Interviewer: The target is the bacterial nicotinamide-nucleotide amidohydrolase PncC: MPSLKQMASPIGGLLKERGQTVSVSESATGGLISAALLSLPGASTYFVGGATVYTQIARRGILRFNDAQVQMQGSTEQYATLAAATIREILGTDWAIGESGAAGPGGNRYGNPAGYVALAVVGPSSATRVLQTDNDDREKNMWIFAQFALELLYDTVRES

The starting nanobody, numbered sequentially along its chain, is: EVQLVESGGGLVQPGGSLRLSCAASGFTFSDYGMSWVRQAPGKGLEWIGRIFKFGAAIYNPSLESLVTISRDNSKNTLYLQMNSLRAEDTATYYCARPPRLGDANNRLDADYWGQGTTVTVSS

Predicted structure:
């Protein structure tokens, strides 16, 4: 498993080079995406902030979702996109990541088995991805989800 | 021209260990996830696992305790470490490059394949 610094070095370098900023809405990753992004010296140049939005209460209190948005099905590309777009607007960043999944050992209430994650990147361009790890180890999945999110961000920013 | 060349196969005793390598050329190795796949004699392809471009890996659950996938982007090389080998691990082992924008959940989807290296586990 790569370190926080190893996961973030490619995207941190690219964002610094371009003078662009990023924010993060995390759920199953628990803050690991944000931790990776801030693990590099000088991270305040590109990383504005992140939030762990784990419950419907957090959706309302942190992301300021209305009733329909609070009820939206998690672990979907649509939800991840909304979460990314919302944190991007709140923090005024060029880019944002949204993440929602089931780290395990059980599946989520939406019927997804453990190891499933939906990711979104929004900004000057946008992308989504889903991944099924076929693993029910909660901590392993949290780390894999975080790396996959940073890869999506890197690919999306590089190709913009 | 994209090329993937496996090496490190051979005869190994049960309980032994082996490290396979896959040398990649003709593309920017660090831009791609990579996969290991094996085929036992007379059987279909079995996905072993995939390593993402930044080094996390996912595995076939039935094999996860036996294998470790790693990569060295500075050497354009993919590795498969195999431990506690059994007779049923006798197979031809292939490295493969999945499509960069393809469905990561389609385990056997790949643009390019190596020629394979044969591992025989026998007394």
């Amino acid at each position: 498993m790569p370190s926080l610094k190893q996961m973030a070095s490619p995207i941190g370098g690219l964002l610094k080079e371009r003078g662009q900023t990023v924010s993060v809405s995390e759920s199953a990753t628990g803050g690991l995406i944000s931790a990776a992004l801030l693990s590099l010296p000088g991270a305040s140049t590109y990383f504005v902030g992140g939030a762990t939005v784990y419950t419907q209460i957090a959706r309302r209190g942190i992301l300021r979702f209305n009733d329909a948005q609070v009820q939206m099905q998690g672990s979907t590309e649509q939800y991840a996109t909304l979460a990314a777009a919302t944190i991007r607007e709140i923090l005024g960043t060029d880019w944002a990541i949204g993440e929602s999944g089931a780290a395990g050992p059980g599946g989520n209430r939406y019927g997804n088995p453990a190891g499933y994650v939906a990711l979104a990147v929004v900004g000057p361009s946008s992308a989504t991805r889903v991944l099924q790890t076929d693993n029910d180890d909660r901590e392993k999945n949290m780390w894999i989800f975080a790396q996959f999110a940073l890869e999506l961000l890197y690919d999306t920013v590089r190709e913009s | 021209e994209v090329q993937l060349v496996e090496s490190g196969g051979g005869l190994v005793q049960p309980g032994g260990s082996l490290r396979l390598s896959c040398a990649a050329s003709g593309f920017t190795f660090s831009d791609y996830g990579m996969s290991w796949v094996r085929q036992a004699p007379g059987k279909g392809l079995e996905w072993i696992g995939r390593i993402f471009k930044f080094g996390a890996a996912i595995y076939n659950p039935s094999l996860e305790s036996l294998v470790t996938i790693s990569r060295d982007n500075s050497k354009n090389t993919l590795y498969l470490q195999m431990n506690s080998l059994r007779a049923e691990d006798t197979a031809t082992y292939y490295c493969a490059r999945p499509p960069r924008l393809g469905d990561a959940n389609n385990r056997l989807d790949a643009d390019y394949w190596g020629q394979g290296t044969t591992v025989t586990v026998s007394s």

Every structure and binding effect here is computed, not measured.

Is the nanobody's p.Ala56Ile variant worse at binding the target than the starting design?

Designer: Yes, it is predicted to be worse, so the start remains our baseline, the best design so far. In CDR2, Ile56 keeps alanine's contacts with target Gln147 and adds packing against target Ile144. However, the binder's Gly55 loses its backbone hydrogen bond to Gln147, so the branched side chain may be nudging the loop aside.

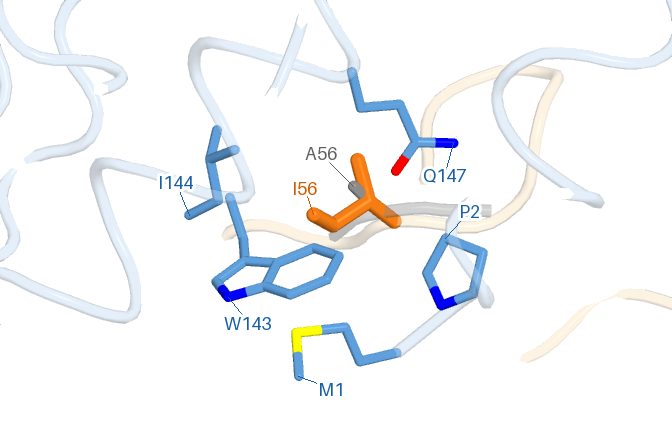
The p.Ala56Ile swap, with the old side chain gray, the new one orange, and target residues including Ile144 and Gln147 blue. Dashes in these pictures mark polar contacts in a single prediction; the discussion ignores those that don't recur across predictions.

Interviewer: Will p.Lys53Tyr let the binder engage the target more strongly?

Designer: No, about as strongly in the prediction, and the baseline stays. This CDR2 lysine forms a salt bridge with target Asp155. Tyrosine hydrogen-bonds there instead, rests against target Tyr154, and removes a positive charge near target Arg158. The gains and losses plausibly cancel.

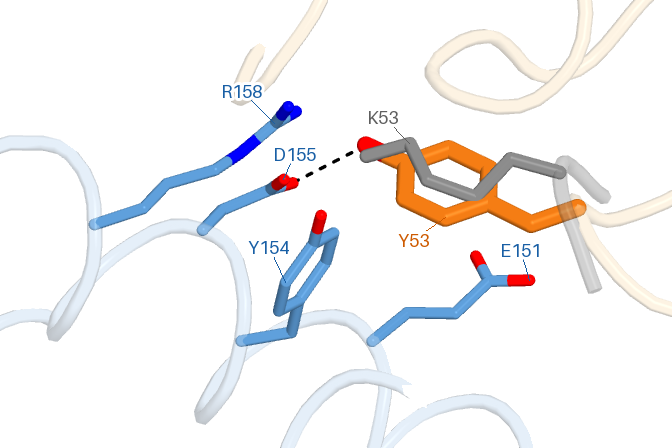
The p.Lys53Tyr swap beside target Glu151, Tyr154, Asp155 and Arg158.

Interviewer: Real talk, is p.Arg107Phe bad news for binding?

Designer: Yes, predicted binding suffers badly. Arg107 in CDR3 holds a target loop through a salt bridge to Asp134 and a hydrogen bond to the Gln132 backbone. A phenylalanine side chain can make neither, which probably explains the drop, though the variant cannot be placed reliably on the target.

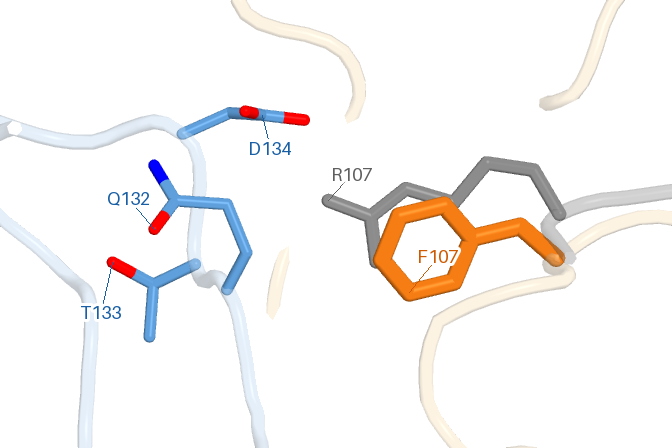
The p.Arg107Phe swap beside target Gln132, Thr133 and Asp134.

Interviewer: Tighter or looser binding after p.Asp31Leu, p.Gly55Asp, p.Arg100Tyr and p.Arg107Glu together?

Designer: Much looser, as computed, with no dependable structure for the complex. The swaps remove the salt-bridge partners of target Arg158, Glu159 and Asp134. The binder's Glu107 would also face Asp134, acid against acid, but no single swap can be blamed.

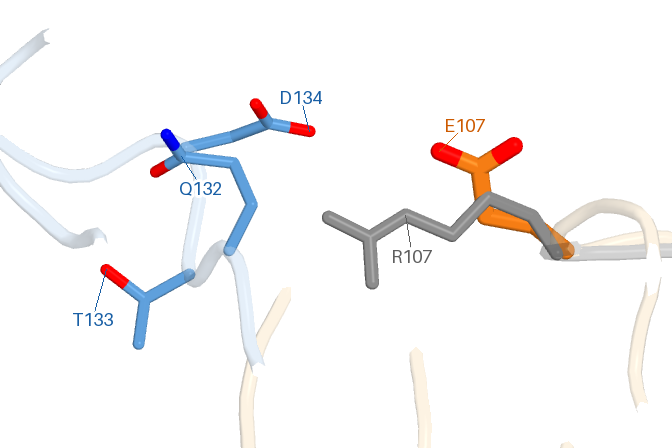
The p.Arg107Glu swap laid onto the baseline's pose, near target Gln132, Thr133 and Asp134.

Interviewer: Explain what p.Lys53Phe, p.Phe54Thr, p.Ala56Tyr and p.Ala57Tyr do to binding.

Designer: They severely impair predicted binding. This stretch of CDR2 normally fits against Gln147 and Glu151 on a target helix. Removing one ring and adding others nearby may spoil that fit, but there is no trustworthy pose to show how.

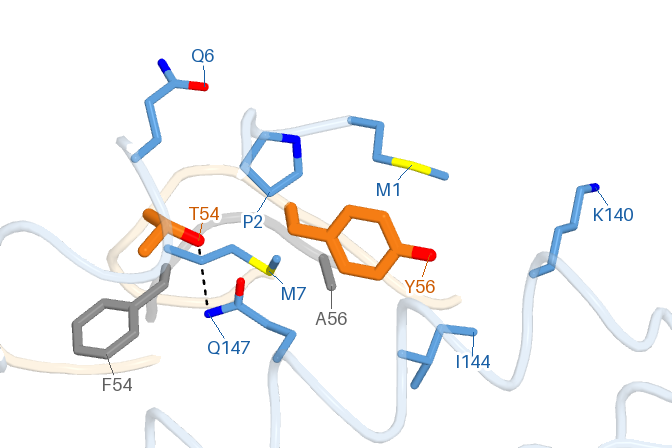
The p.Phe54Thr and p.Ala56Tyr swaps near target Met7, Ile144 and Gln147.

Interviewer: Does the p.Asp31Phe variant bind less well than the baseline?

Designer: Yes, it is expected to bind less well. Asp31 in CDR1 forms a salt bridge with target Arg158, whereas phenylalanine only leans against that arginine. Packing alone seems a poor substitute for the charge pair.

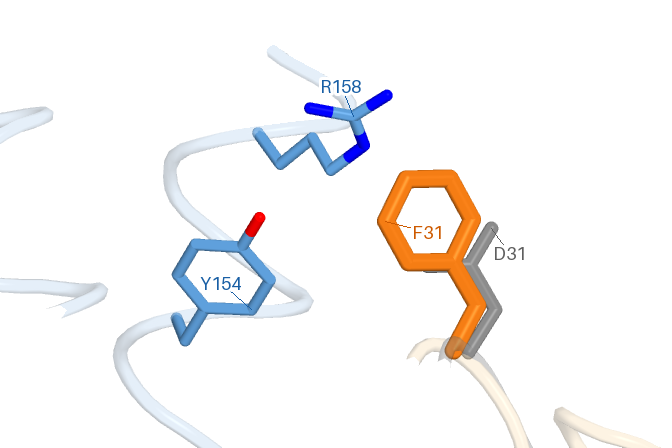
The p.Asp31Phe swap beside target Tyr154 and Arg158.

Interviewer: Is the p.Lys53Asp design worse at binding than the baseline?

Designer: Yes, far worse by prediction, with no convincing placement. The lysine sits against target Glu151 and pairs with target Asp155. Since neutral tyrosine is tolerated, the likely trouble is putting a negative charge beside those acids, more than losing the positive one.

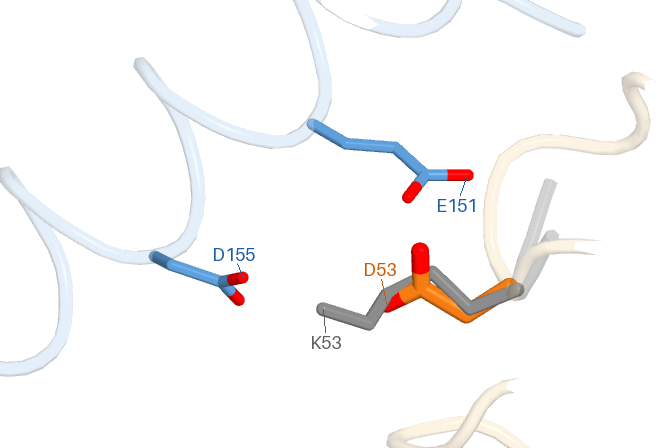
The p.Lys53Asp swap laid onto the baseline's pose, near target Glu151 and Asp155.

Interviewer: Will p.Asp31Glu let the binder engage the target more strongly?

Designer: Yes, more strongly as modelled, and this design becomes the baseline. Glutamate keeps the salt bridge to target Arg158 while also packing against and hydrogen-bonding to target Tyr154, presumably helped by its longer reach. Elsewhere, the binder's Asn105 gains a hydrogen bond to the backbone of target Val130.

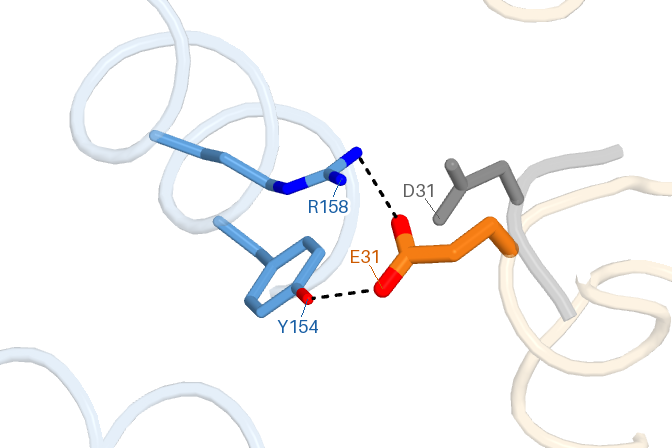
The p.Asp31Glu swap beside target Tyr154 and Arg158.

Interviewer: Is p.Lys53Leu bad news for binding?

Designer: Yes, computed binding suffers, so the baseline keeps lysine. Leucine gains packing against target Tyr154 but gives up the salt bridge to target Asp155, while the binder's Glu31 and Phe54 both stop packing against Tyr154. Unlike tyrosine, leucine offers Asp155 no replacement hydrogen bond, which may matter in this setting.

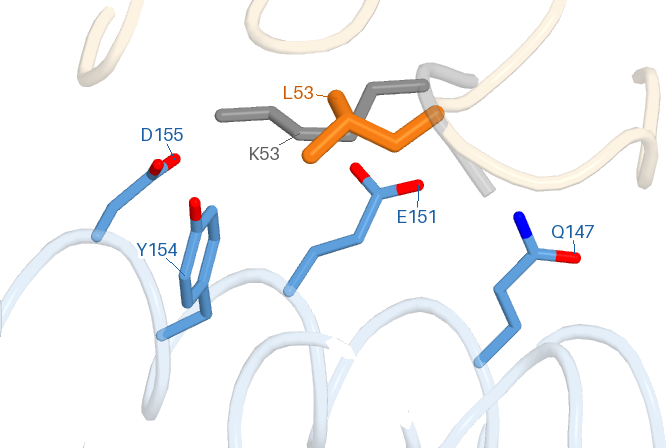
The p.Lys53Leu swap beside target Glu151, Tyr154 and Asp155.

Interviewer: Tighter or looser after p.Phe52Ser, p.Leu101Ile, p.Asp103Ser and p.Ala104Val?

Designer: Far looser, the prediction says. Phe52 in CDR2 lies against target Leu131, Phe148 and Glu151; serine hydrogen-bonds to Glu151 but packs only against Phe148. In CDR3, Ile101 loses leucine's hold on target Asp155 and Glu159, position 103 remains marginal, and Val104 picks up Leu131 and Phe148. The lost packing may outweigh the gains, though the swaps cannot be separated.

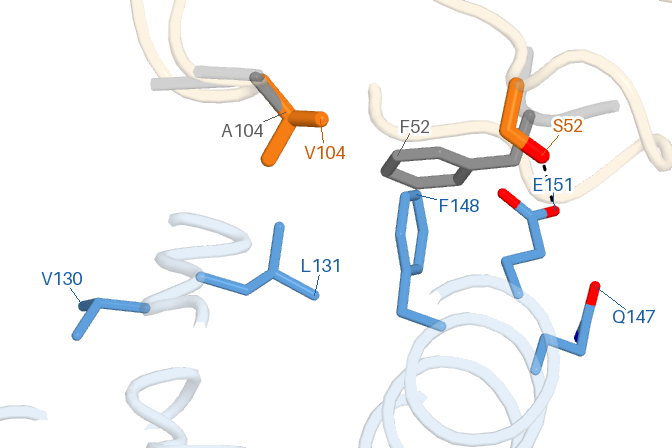
The p.Phe52Ser and p.Ala104Val swaps near target Leu131, Phe148 and Glu151.

Interviewer: Explain what p.Glu31Tyr, p.Gly55Phe, p.Leu101Tyr and p.Ala104Phe do to binding.

Designer: They greatly impair modelled binding. The binder's Tyr101 and Phe104 reach target Arg129 and Phe148, respectively. But Tyr31 trades the salt bridge with target Arg158 for a hydrogen bond, and Phe55 loses glycine's backbone hydrogen bond to target Gln147. The added rings apparently fail to make up for what the group disrupts.

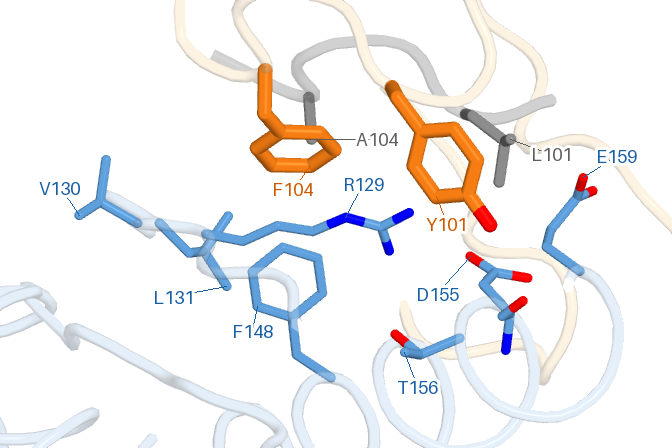
The p.Leu101Tyr and p.Ala104Phe swaps near target Arg129, Phe148, Asp155 and Glu159.

Interviewer: Does the design with p.Glu31Asp, p.Lys53Leu, p.Ala56Gly and p.Arg100Ile bind less well than the baseline?

Designer: No, it is predicted to bind better, and all four swaps enter the baseline. In CDR3, Ile100 gives up a salt bridge to target Glu159, but removes a positive charge near target Arg158 and packs along target Asp155, Arg158 and Glu159. The binder's Asp31 keeps glutamate's contacts and adds a backbone hydrogen bond to Arg158, while Gly56 retains its backbone bond to target Gln147.

Leu53 again exchanges target Asp155 for Tyr154, and the binder's Arg50 now pairs with target Glu151. Leucine alone is unfavorable and Asp31 undoes an earlier gain, so context seems to matter, but no individual swap earns the credit.

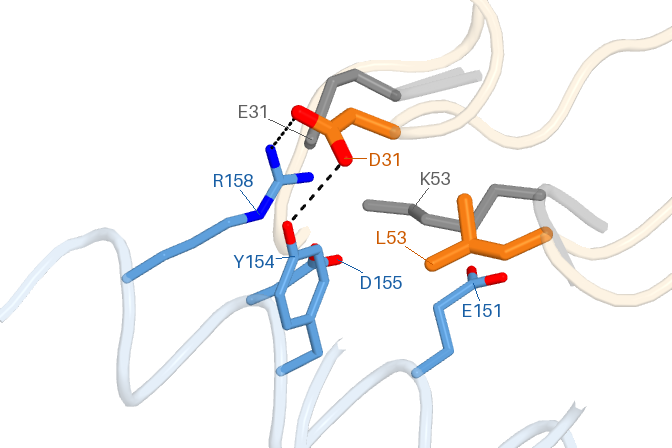
The p.Glu31Asp and p.Lys53Leu swaps beside target Glu151, Tyr154, Asp155 and Arg158.

Interviewer: Is the design with p.Ile58Phe, p.Pro98Ile, p.Ile100Arg and p.Leu101Phe worse at binding?

Designer: No, it is computed to be better and becomes the baseline. In CDR2, Phe58 extends from target Thr133 to Ile144 and Phe148. In CDR3, Phe101 loses a backbone hydrogen bond to target Arg129 but adds packing against target Ala127, Leu152 and Thr156. The restored Arg100 forms salt bridges with target Asp155 and Glu159, despite nearby Arg158, while Ile98 makes no lasting contact. Broader packing and charge pairing may both contribute.

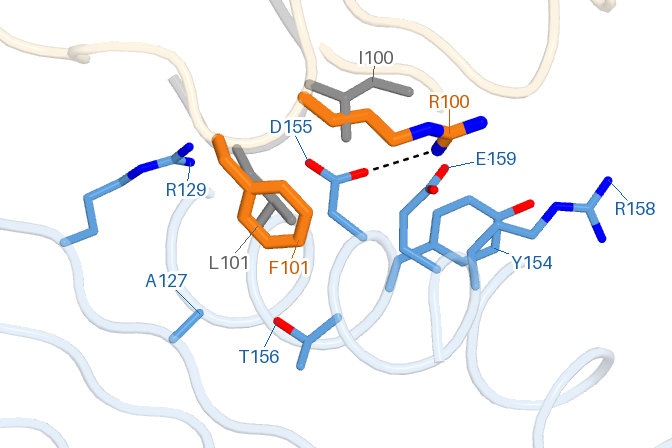
The p.Leu101Phe and p.Ile100Arg swaps near target Ala127, Asp155, Thr156, Arg158 and Glu159.

Interviewer: Will p.Leu53Lys, p.Gly56Ala, p.Phe58Ile and p.Ala104Gly let the binder engage more strongly?

Designer: No, much less strongly in the prediction. Lys53 recovers its salt bridge to target Asp155, but Ile58 no longer reaches target Phe148, and Gly104 loses alanine's packing against target Arg129. The binder's Arg50 also lets go of Phe148 and target Glu151. Together, those losses probably outweigh the recovered contacts.

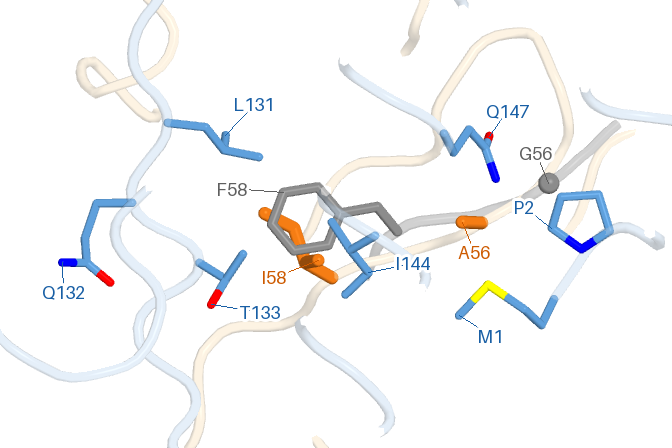
The p.Phe58Ile and p.Gly56Ala swaps near target Met1, Thr133, Ile144 and Gln147.

Interviewer: Real talk, are p.Asp31Tyr, p.Leu53Ile, p.Phe58Glu and p.Phe101Tyr bad news?

Designer: Yes, predicted binding suffers heavily, and no reliable complex emerges. Tyr31 cannot form a salt bridge with target Arg158, and Glu58 would put a charge against hydrophobic target Ile144 and Phe148. Both are plausible costs, but neither is isolated here.

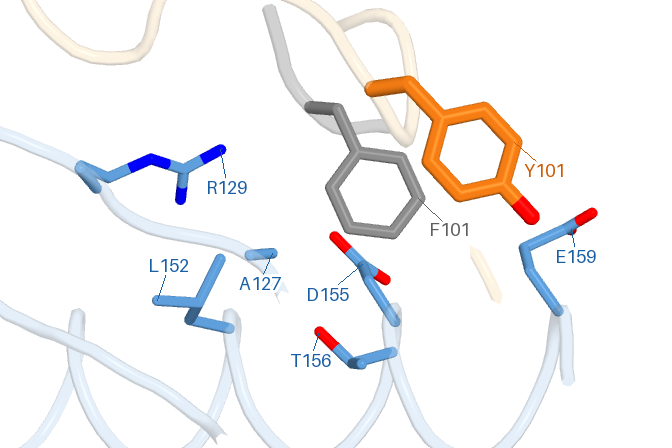
The p.Phe101Tyr swap laid onto the baseline's pose, near target Ala127, Leu152, Asp155 and Thr156.

Interviewer: Tighter or looser binding after p.Phe54Leu?

Designer: Much looser, as modelled, so the baseline stands. The binder's Phe54 spans target Met7, Pro10 and Gln147, whereas leucine meets only target Gln6 and Pro10. The binder's Arg100 also loses its salt bridge to target Asp155. Hydrophobicity alone appears insufficient; the broad, flat ring may be needed to bridge these helical surfaces.

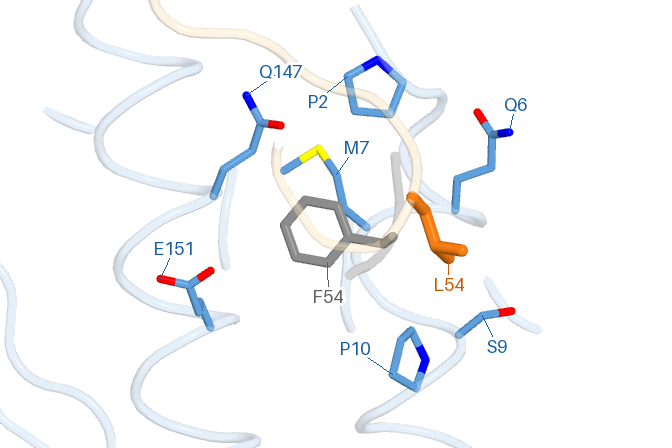
The p.Phe54Leu swap beside target Gln6, Met7, Pro10 and Gln147.

Interviewer: Which design comes out best overall?

Designer: The one carrying p.Lys53Leu, p.Ala56Gly, p.Ile58Phe, p.Pro98Ile and p.Leu101Phe relative to the start. It is predicted to bind far better than the starting nanobody, with a confidently modelled interface.

Its sequence is: EVQLVESGGGLVQPGGSLRLSCAASGFTFSDYGMSWVRQAPGKGLEWIGRIFLFGGAFYNPSLESLVTISRDNSKNTLYLQMNSLRAEDTATYYCARIPRFGDANNRLDADYWGQGTTVTVSS

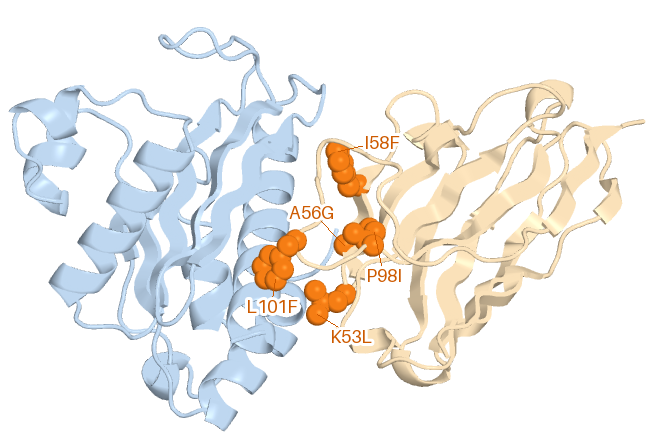
The whole final complex, with the target pale blue, the binder pale orange, and side chains that differ from the start as orange spheres.

Interviewer: What does this target want from a binder?

Designer: The predictions favor matched charges around aromatic packing. Single swaps give the clearest support for Phe54 against target Met7, Pro10 and Gln147, for Arg107 at target Gln132 and Asp134, and for an acid at binder position 31 facing target Arg158. Glutamate does better there as a lone swap, although the best design carries aspartate.

With less certainty, because they change only in groups, the predictions favor phenylalanines at binder positions 52 and 58 around target Phe148, and at 101 near target Leu152. In the best design, the binder's Arg50 and Arg100 meet the target helix's acids, Glu151, Asp155 and Glu159, while framework Glu64 pairs with target Lys140.

They also favor keeping binder positions 55 and 56 small, and support Leu53 only alongside other swaps. They argue against an acid at 53, leucine in place of the ring at 54, and trading the salt bridges at 31 or 107 for hydrophobic bulk.